# Substitutions in a nanobody against ribosomal protein bS6

The surface this nanobody covers is a stretch of helix, the loop leading out of it and the nearby N-terminus. It belongs to bS6, a protein of the small ribosomal subunit, here from Lentisphaera. All structures and binding outcomes below are computed predictions that experiments would have to confirm.

Target sequence: MKKYDAIFILNDRKYEDGGEAFSKKVEEQIVSLGGSDVTVKNMGRKQFARAIGKRTSGLYLRFFLNLPEDKVSEFIESYRLDNTVLRTVVYNYEIPENAVTLDLNK

Starting nanobody: EVQLVESGGGQVETGGSLRLSCQASGSTSSISQMAWFRQRPGKEREFVATIKIKSGSTTYGSSVKGRFTISRDNAKSTVYLQMNSLKPEDTAVYYCYALSRFGSSWGQGTQVTVSS

Predicted complex (target, then binder):
Amino acid sequence: MKKYDAIFILNDRKYEDGGEAFSKKVEEQIVSLGGSDVTVKNMGRKQFARAIGKRTSGLYLRFFLNLPEDKVSEFIESYRLDNTVLRTVVYNYEIPENAVTLDLNK
Amino acid sequence: EVQLVESGGGQVETGGSLRLSCQASGSTSSISQMAWFRQRPGKEREFVATIKIKSGSTTYGSSVKGRFTISRDNAKSTVYLQMNSLKPEDTAVYYCYALSRFGSSWGQGTQVTVSS
């Protein structure tokens, strides 16, 4: 069981509720994978410095969670085919170098 | 807020059965999912089973699948863990966990001891 910091960038045009329903689905999935202690920070809509595909903005959600290390790949892969998720980035939260490299939301 | 109280722990011989209960109180209508975790001696806390409250969908840890059953009684705001074919390696403190709109909640744990 390790601590992780996960950032999702969503197509903000597909999530008029500000990502609330999506956040709840992610939390439930984390627990179903054997995770726990899930905290969600909705960071809101942000403009990109460079476009991601055809999108110039996105909705940022940040999750702090405990998850078995062998379930991290399954967690990330769950969103690979979801075309409403522009980007998913996961870092181990307890490694200071990884925590520093998570400065994606200025 | 959500508070969780486990019960039903105790001592049982190998091959025996126990039923754990976890009663939720407080803002119980906000609970979307409940789970059981356990901490075996000298080990990290590990996942045992989970149930989604609305759908009843369940998932089990590989070491307990086929032997343990999680269930719910929504009227009592209670989930259960039926533990059959118990082994000495099932000896642990069992913790109830709830996911709600207020975040994560843990019970205090209940001891299960399986003697050989």

Numbering runs sequentially along each chain and follows no antibody scheme. Both chains start with an S32, so watch which one is meant.

In the starting model, binder Q33, Y97 and L99 gather around target V31. Q33 also hydrogen-bonds to target S32, while Y97 and S104 bond to the target's backbone around D37. From the framework, F37, F47 and W106 cover the target loop, and E44 bonds to the backbone of target M1.

Each variant is made from the incumbent, the best design so far, and compared with it. The starting nanobody is the first incumbent.

## Variant 1: K52->D, S100->N and G103->P

Problem: Do these substitutions make the nanobody a weaker binder of bS6?

Solution: Yes, it is predicted to be far weaker. Binder K52, in CDR2, only grazes target E28 and S32, and CDR3 residues S100 and G103 make no lasting contact, yet the variant has no reliable placement on the target. An aspartate near E28 might be repelled, but its effect cannot be separated from the others.

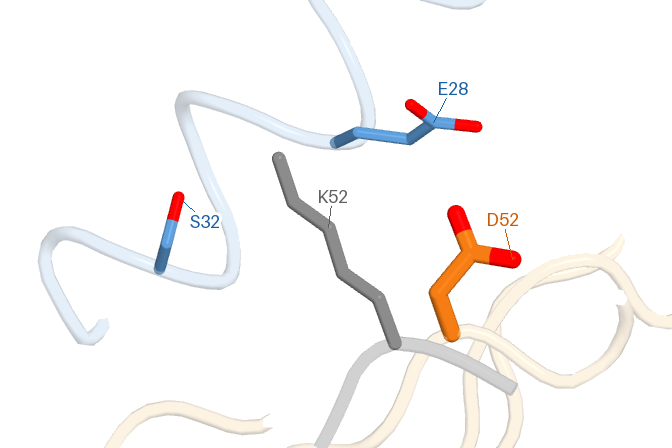
K52->D beside target E28 and S32, with the old side chain gray, the new one orange and target residues blue. In every panel, a dashed line is a polar contact in that particular model; the text follows the consensus of the predictions, so the two can differ.

## Variant 2: S100->G and G103->P

Problem: Is this pair affinity-enhancing, affinity-reducing or affinity-neutral?

Solution: Roughly neutral by prediction, so the incumbent stays. Binder G100 just brushes target E27, and P103 makes no steady contact. Neighboring S104 loses its hydrogen bonds to the backbone of target D37 and V38, at little apparent cost. Proline at 103 is tolerated here, so it is unlikely to explain variant 1 alone.

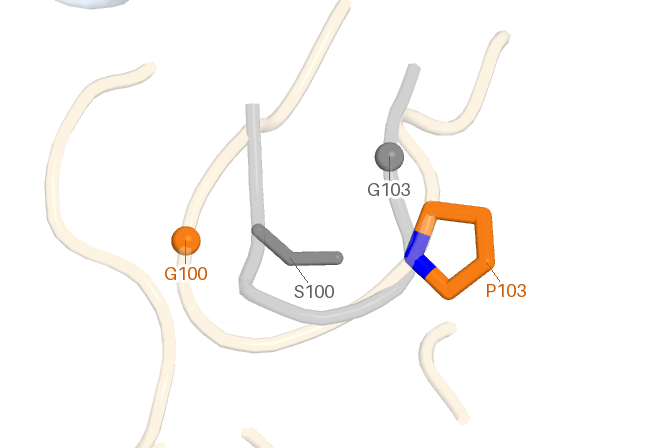
S100->G and G103->P, with no target residue near enough to draw.

## Variant 3: A35->T and S104->R

Problem: Could these substitutions boost affinity for the target?

Solution: No, they are expected to reduce it sharply. Binder A35, in CDR1, lightly touches target V31, while S104 bonds to the backbone of D37 and V38. With both enlarged, the model finds no convincing complex. Crowding at either site is plausible.

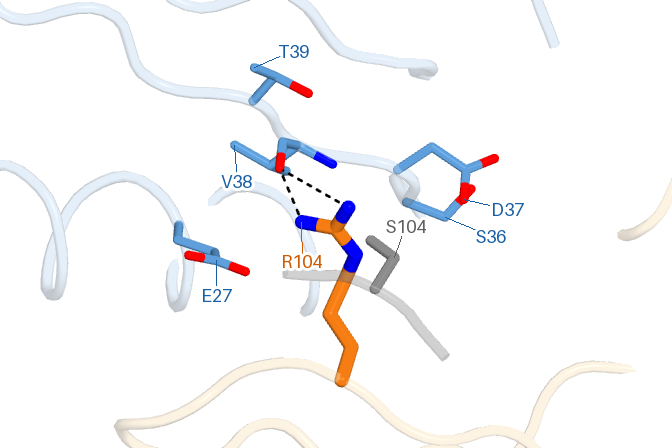
S104->R with target E27 and S36 through T39.

## Variant 4: Y97->F and L99->V

Problem: Where does this variant stand relative to the incumbent?

Solution: Far behind in predicted binding, with no dependable pose. In CDR3, Y97 rests against target V31 and S36 and bonds to the D37 backbone, and L99 lies across E27, E28 and V31. Phenylalanine lacks the tyrosine hydroxyl, and valine has less reach than leucine. Either loss could matter.

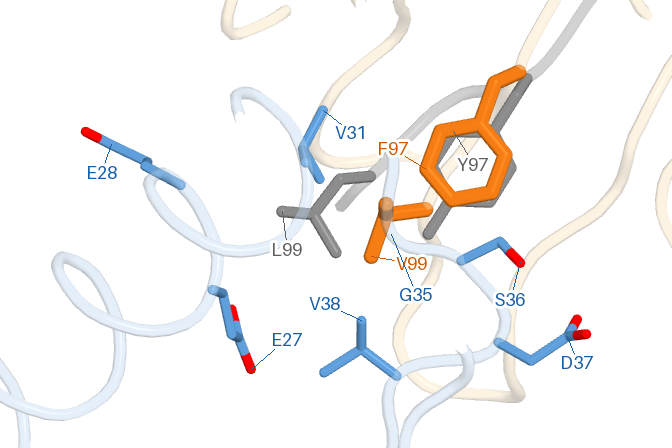
Y97->F and L99->V with target E27, E28, V31 and G35 through V38.

## Variant 5: S32->G, K52->Y and S104->H

Problem: Can this variant out-bind the incumbent?

Solution: No, it is predicted to fall far short. Binder S32, in CDR1, and K52 both skim target E28, while S104 bonds to the backbone of D37 and V38. The variant adds flexibility at 32 and rings at the other sites, and it cannot be placed with confidence. No single cause can be picked out.

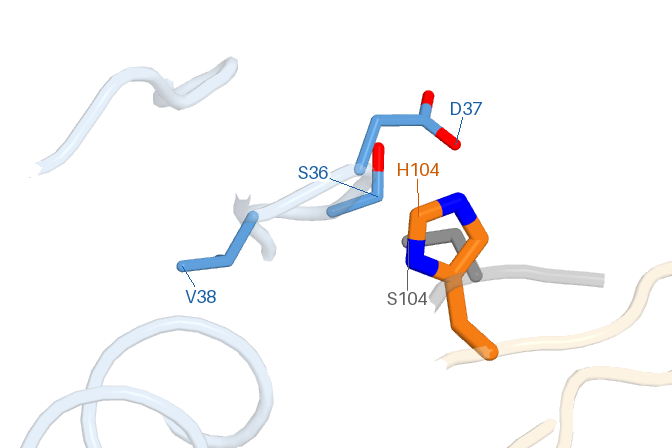
S104->H beside target S36, D37 and V38.

## Variant 6: S32->P, T59->D and L99->T

Problem: How do these substitutions change binding?

Solution: They erode predicted binding. Binder position 32 and CDR2 position 59 keep their faint contacts with target E28 and S32, respectively. T99 still meets E27 but gives up leucine's packing with E28 and V31, and S104 loses its backbone hydrogen bonds. A short, polar threonine probably covers V31 poorly, though the other substitutions may contribute.

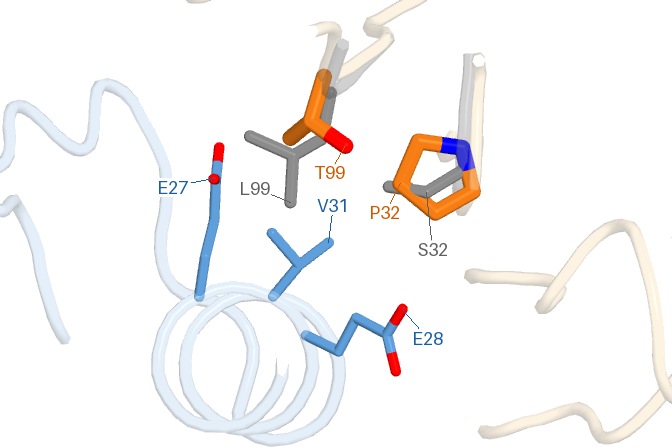
L99->T and S32->P near target E27, E28 and V31.

## Variant 7: T28->V, K52->T and R101->Y

Problem: Do these substitutions weaken the nanobody's hold on bS6?

Solution: Yes, greatly, according to the prediction, and no trustworthy pose remains. Binder T28 in CDR1 and R101 in CDR3 have no steady target contact beforehand, and K52 is only at the fringe of E28 and S32. These contacts do not explain the loss.

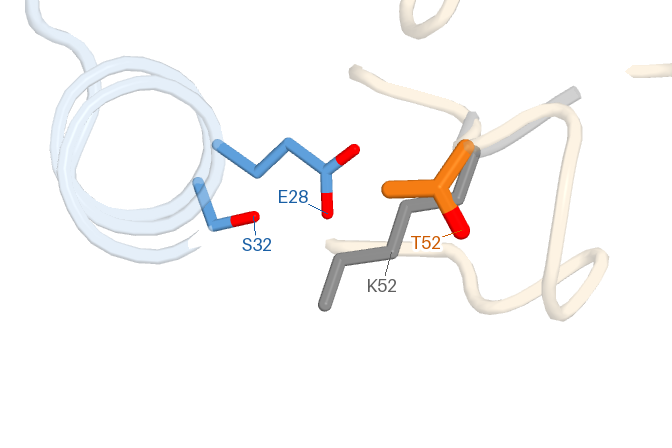
K52->T near target E28 and S32, with the variant laid onto the earlier design's pose.

## Variant 8: L99->F

Problem: Is L99->F affinity-enhancing, affinity-reducing or affinity-neutral?

Solution: Strongly affinity-reducing in the model. Binder L99 fits against target E27, E28 and V31, whereas the phenylalanine variant settles into no clear pose. Both side chains are hydrophobic, so shape seems to matter: a broad, rigid ring may not fit against this helix.

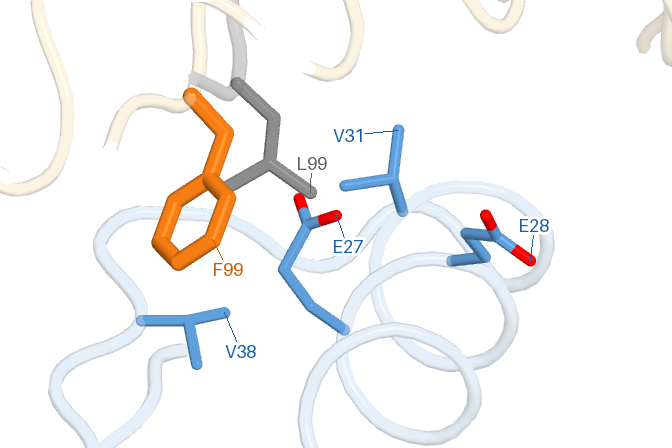
L99->F with target E27, E28, V31 and V38.

## Variant 9: Y97->S

Problem: Could Y97->S boost affinity for the target?

Solution: No, a large drop is predicted, and the binding pose becomes uncertain. Serine keeps a hydroxyl but holds it close to the binder's backbone. It probably can neither reach the backbone of target D37 nor replace the ring lying against V31 and S36.

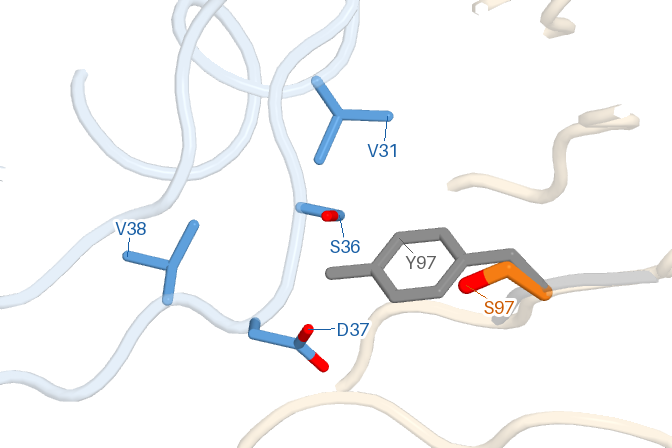
Y97->S near target V31 and S36 through V38, with the variant laid onto the earlier design's pose.

## Variant 10: T59->S, L99->F and S104->Q

Problem: How does this variant rank against the incumbent?

Solution: Far behind in computed binding, without a reliable pose. Binder T59 hardly meets target S32, while L99 covers the helix and S104 bonds to the backbone of D37 and V38. L99->F produces this result alone in variant 8, so little can be learned about its companions, except that they do not rescue it.

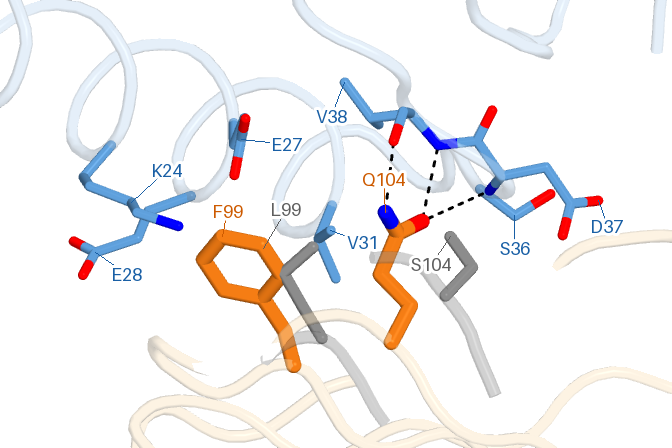
L99->F and S104->Q with target K24, E27, E28, V31 and S36 through V38.

## Variant 11: K52->W

Problem: Can the K52->W variant out-bind the incumbent?

Solution: No, it falls far short in the prediction and has no convincing placement. Binder K52 makes only glancing contact with target E28 and S32, but that need not mean there is spare room. The bulky tryptophan may crowd the helix or neighboring binder residues.

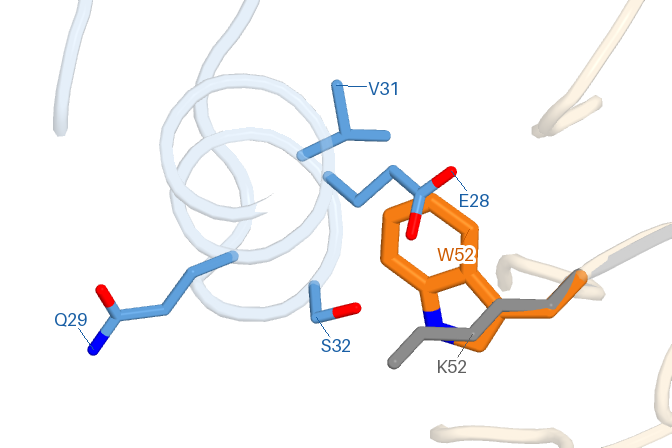
K52->W near target E28, Q29, V31 and S32, with the variant laid onto the earlier design's pose.

## Variant 12: S104->N

Problem: Briefly, what does S104->N do to binding?

Solution: It boosts predicted binding, and this variant becomes the incumbent. Binder N104 keeps the hydrogen bond to the backbone of target V38 and drops the one to D37, but now nestles against both residues. A compact amide seems to add surface contact while still satisfying the backbone. The larger arginine, histidine and glutamine appear only in poorly scoring combinations, so a size limit is plausible but unproven.

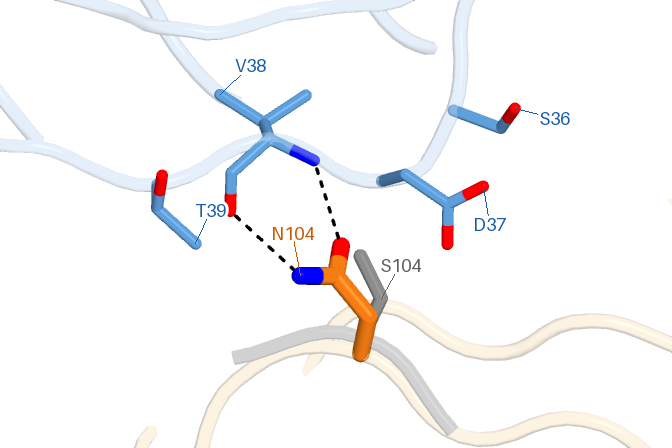
S104->N beside target S36 through T39.

## Variant 13: Y97->Q

Problem: Does Y97->Q make the new incumbent a weaker binder?

Solution: Yes, far weaker by prediction, with no credible pose. Glutamine can hydrogen-bond, but it has no aromatic face to lay against target V31 and S36. Together with the serine and phenylalanine variants, this suggests that binder position 97 needs its ring and perhaps also the hydroxyl that can reach the D37 backbone.

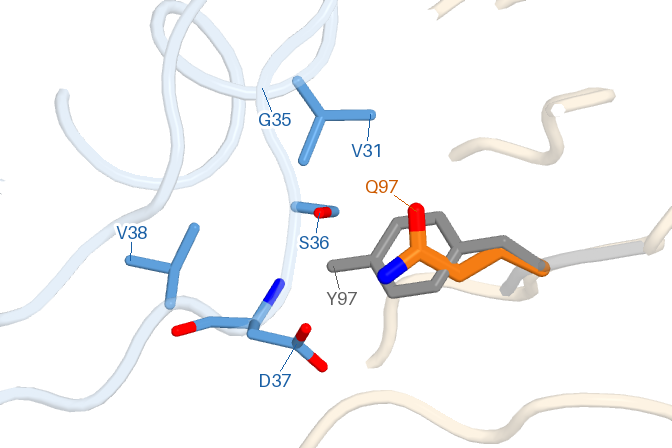
Y97->Q near target V31 and G35 through V38, with the variant laid onto the earlier design's pose.

## Variant 14: L99->I

Problem: Is L99->I affinity-enhancing, affinity-reducing or affinity-neutral?

Solution: Strongly affinity-reducing, as computed. Binder I99 still contacts target E27, E28 and V31, and binder S32 even gains a hydrogen bond to E28, although N104 stops packing against D37 and V38. These changes hardly explain so large a drop. Isoleucine branches next to the backbone, as valine and threonine do, which may disturb how CDR3 sits.

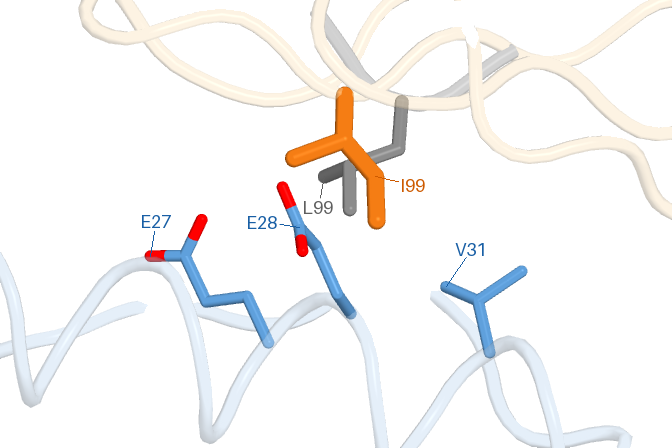
L99->I against target E27, E28 and V31.

## Variant 15: K52->N and R101->Y

Problem: Could this pair boost affinity for the target?

Solution: Yes, a gain is predicted, and the variant takes over as incumbent, keeping N104. Binder R101 only brushes target K24, whereas Y101 leans on it and hydrogen-bonds to it through the binder's backbone. N52 remains peripheral, trading a light touch on target S32 for one on E28. Elsewhere, binder F37 picks up contact with M1 and N104 bonds to the D37 backbone, while Q33 loses its bond to target S32.

A neutral ring plausibly suits a lysine better than another positive charge does. However, neither substitution is tested alone, and R101->Y is also present in variant 7, which fares badly.

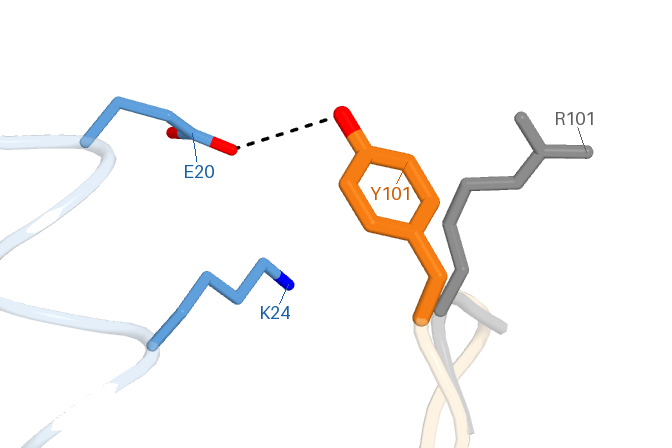
R101->Y with target E20 and K24.

## Variant 16: S32->R

Problem: Where does the S32->R variant stand relative to the incumbent?

Solution: About level in predicted binding, so it is not adopted. Binder S32 rests on target E28. Arginine keeps that contact, forms salt bridges with E27 and E28, and lies along K24 while bonding to its backbone. But it also brings positive charge close to K24, and binder N104 loses its bond to the D37 backbone. The gains and costs may cancel.

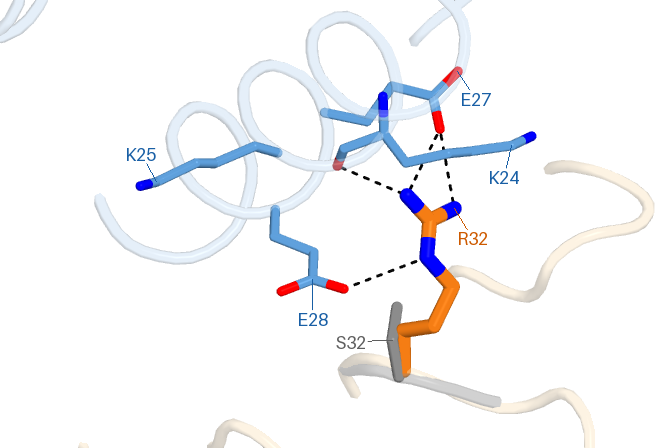
S32->R among target K24, K25, E27 and E28.

## Variant 17: S32->R, N52->I and F102->Y

Problem: Can this variant out-bind the incumbent?

Solution: Yes, it is predicted to, and it becomes the incumbent. Binder R32 again pairs with target E27 and E28 and bonds to the K24 backbone, despite the nearby like charge. I52 only skims target E28 and S32, and CDR3 position 102 makes no steady contact before or after. Binder Q33 regains its bond to target S32, and E44 its bond to the M1 backbone. In exchange, T50 loses its packing against target S32, T59 its bond to that residue's backbone, and N104 its bond to the D37 backbone.

Since S32->R alone only ties, the gain appears to need I52, Y102 or both. Their own contacts do not show why.

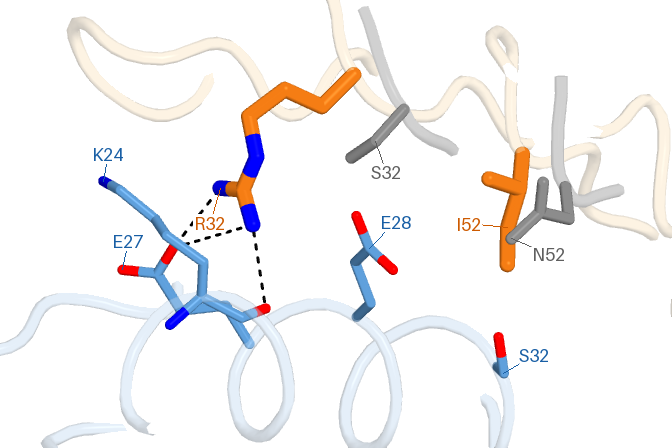
S32->R and N52->I with target K24, E27, E28 and S32.

## Variant 18: R32->I and T59->Q

Problem: How does this pair change binding?

Solution: It severely erodes predicted binding. Binder I32 rests against target E28 but has none of arginine's salt bridges or its contacts with K24. Q59, like T59, only grazes target S32. Losing the charge pairing is a plausible cause, but serine serves as well as arginine in variant 16, so isoleucine's shape or Q59 may also be responsible.

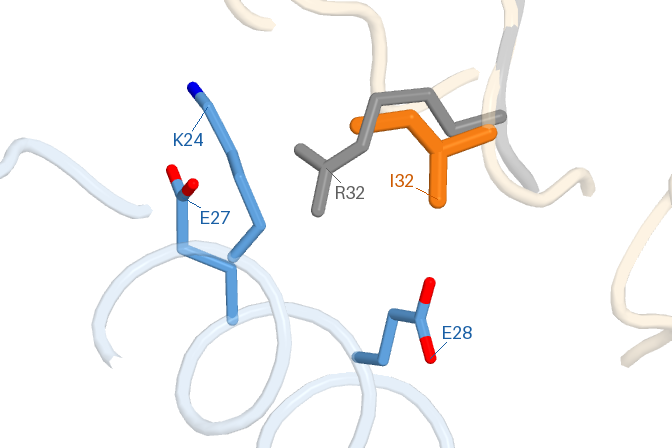
R32->I beside target K24, E27 and E28.

## The overall best design

Variant 17 is the best design, carrying S32->R, K52->I, R101->Y, F102->Y and S104->N relative to the start. Its predicted binding is far better than the starting nanobody's, and its interface is modelled with confidence.

Final nanobody: EVQLVESGGGQVETGGSLRLSCQASGSTSSIRQMAWFRQRPGKEREFVATIIIKSGSTTYGSSVKGRFTISRDNAKSTVYLQMNSLKPEDTAVYYCYALSYYGNSWGQGTQVTVSS

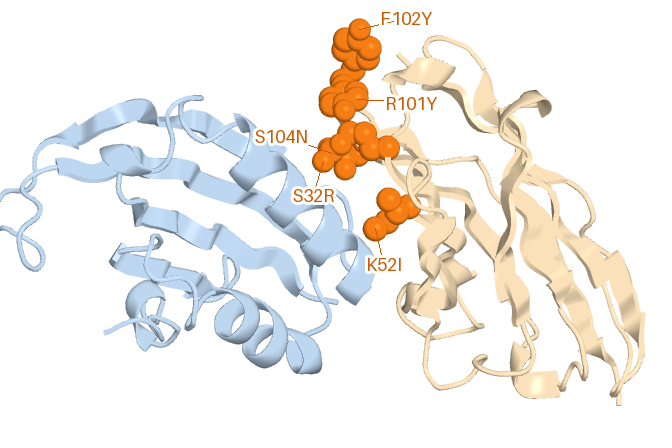
The final complex, with the target pale blue, the binder pale orange and the side chains that differ from the start as orange spheres.

## What this target wants from a binder

Around target V31, the predictions favor tyrosine at binder position 97, combining a ring with a hydrogen bond to the D37 backbone, and leucine at 99. Every variant that replaces either falls behind. Binder Q33 adds contact with V31 and a bond to target S32.

At target D37 and V38, they favor a compact polar residue at 104, with asparagine ahead of serine. Framework residues F37, F47 and W106 cover the adjoining loop, and E44 bonds to the M1 backbone, though none of these is tested by substitution.

Along the helix, the favored design sets Y101 against target K24 and R32 against the acidic E27 and E28, with isoleucine at 52 and tyrosine at 102. These improve predicted binding only in combinations, so their individual worth is uncertain.

The predictions argue against removing the ring at 97, placing an aromatic or beta-branched side chain at 99, and putting tryptophan at 52. More tentatively, they discourage anything larger than asparagine at 104.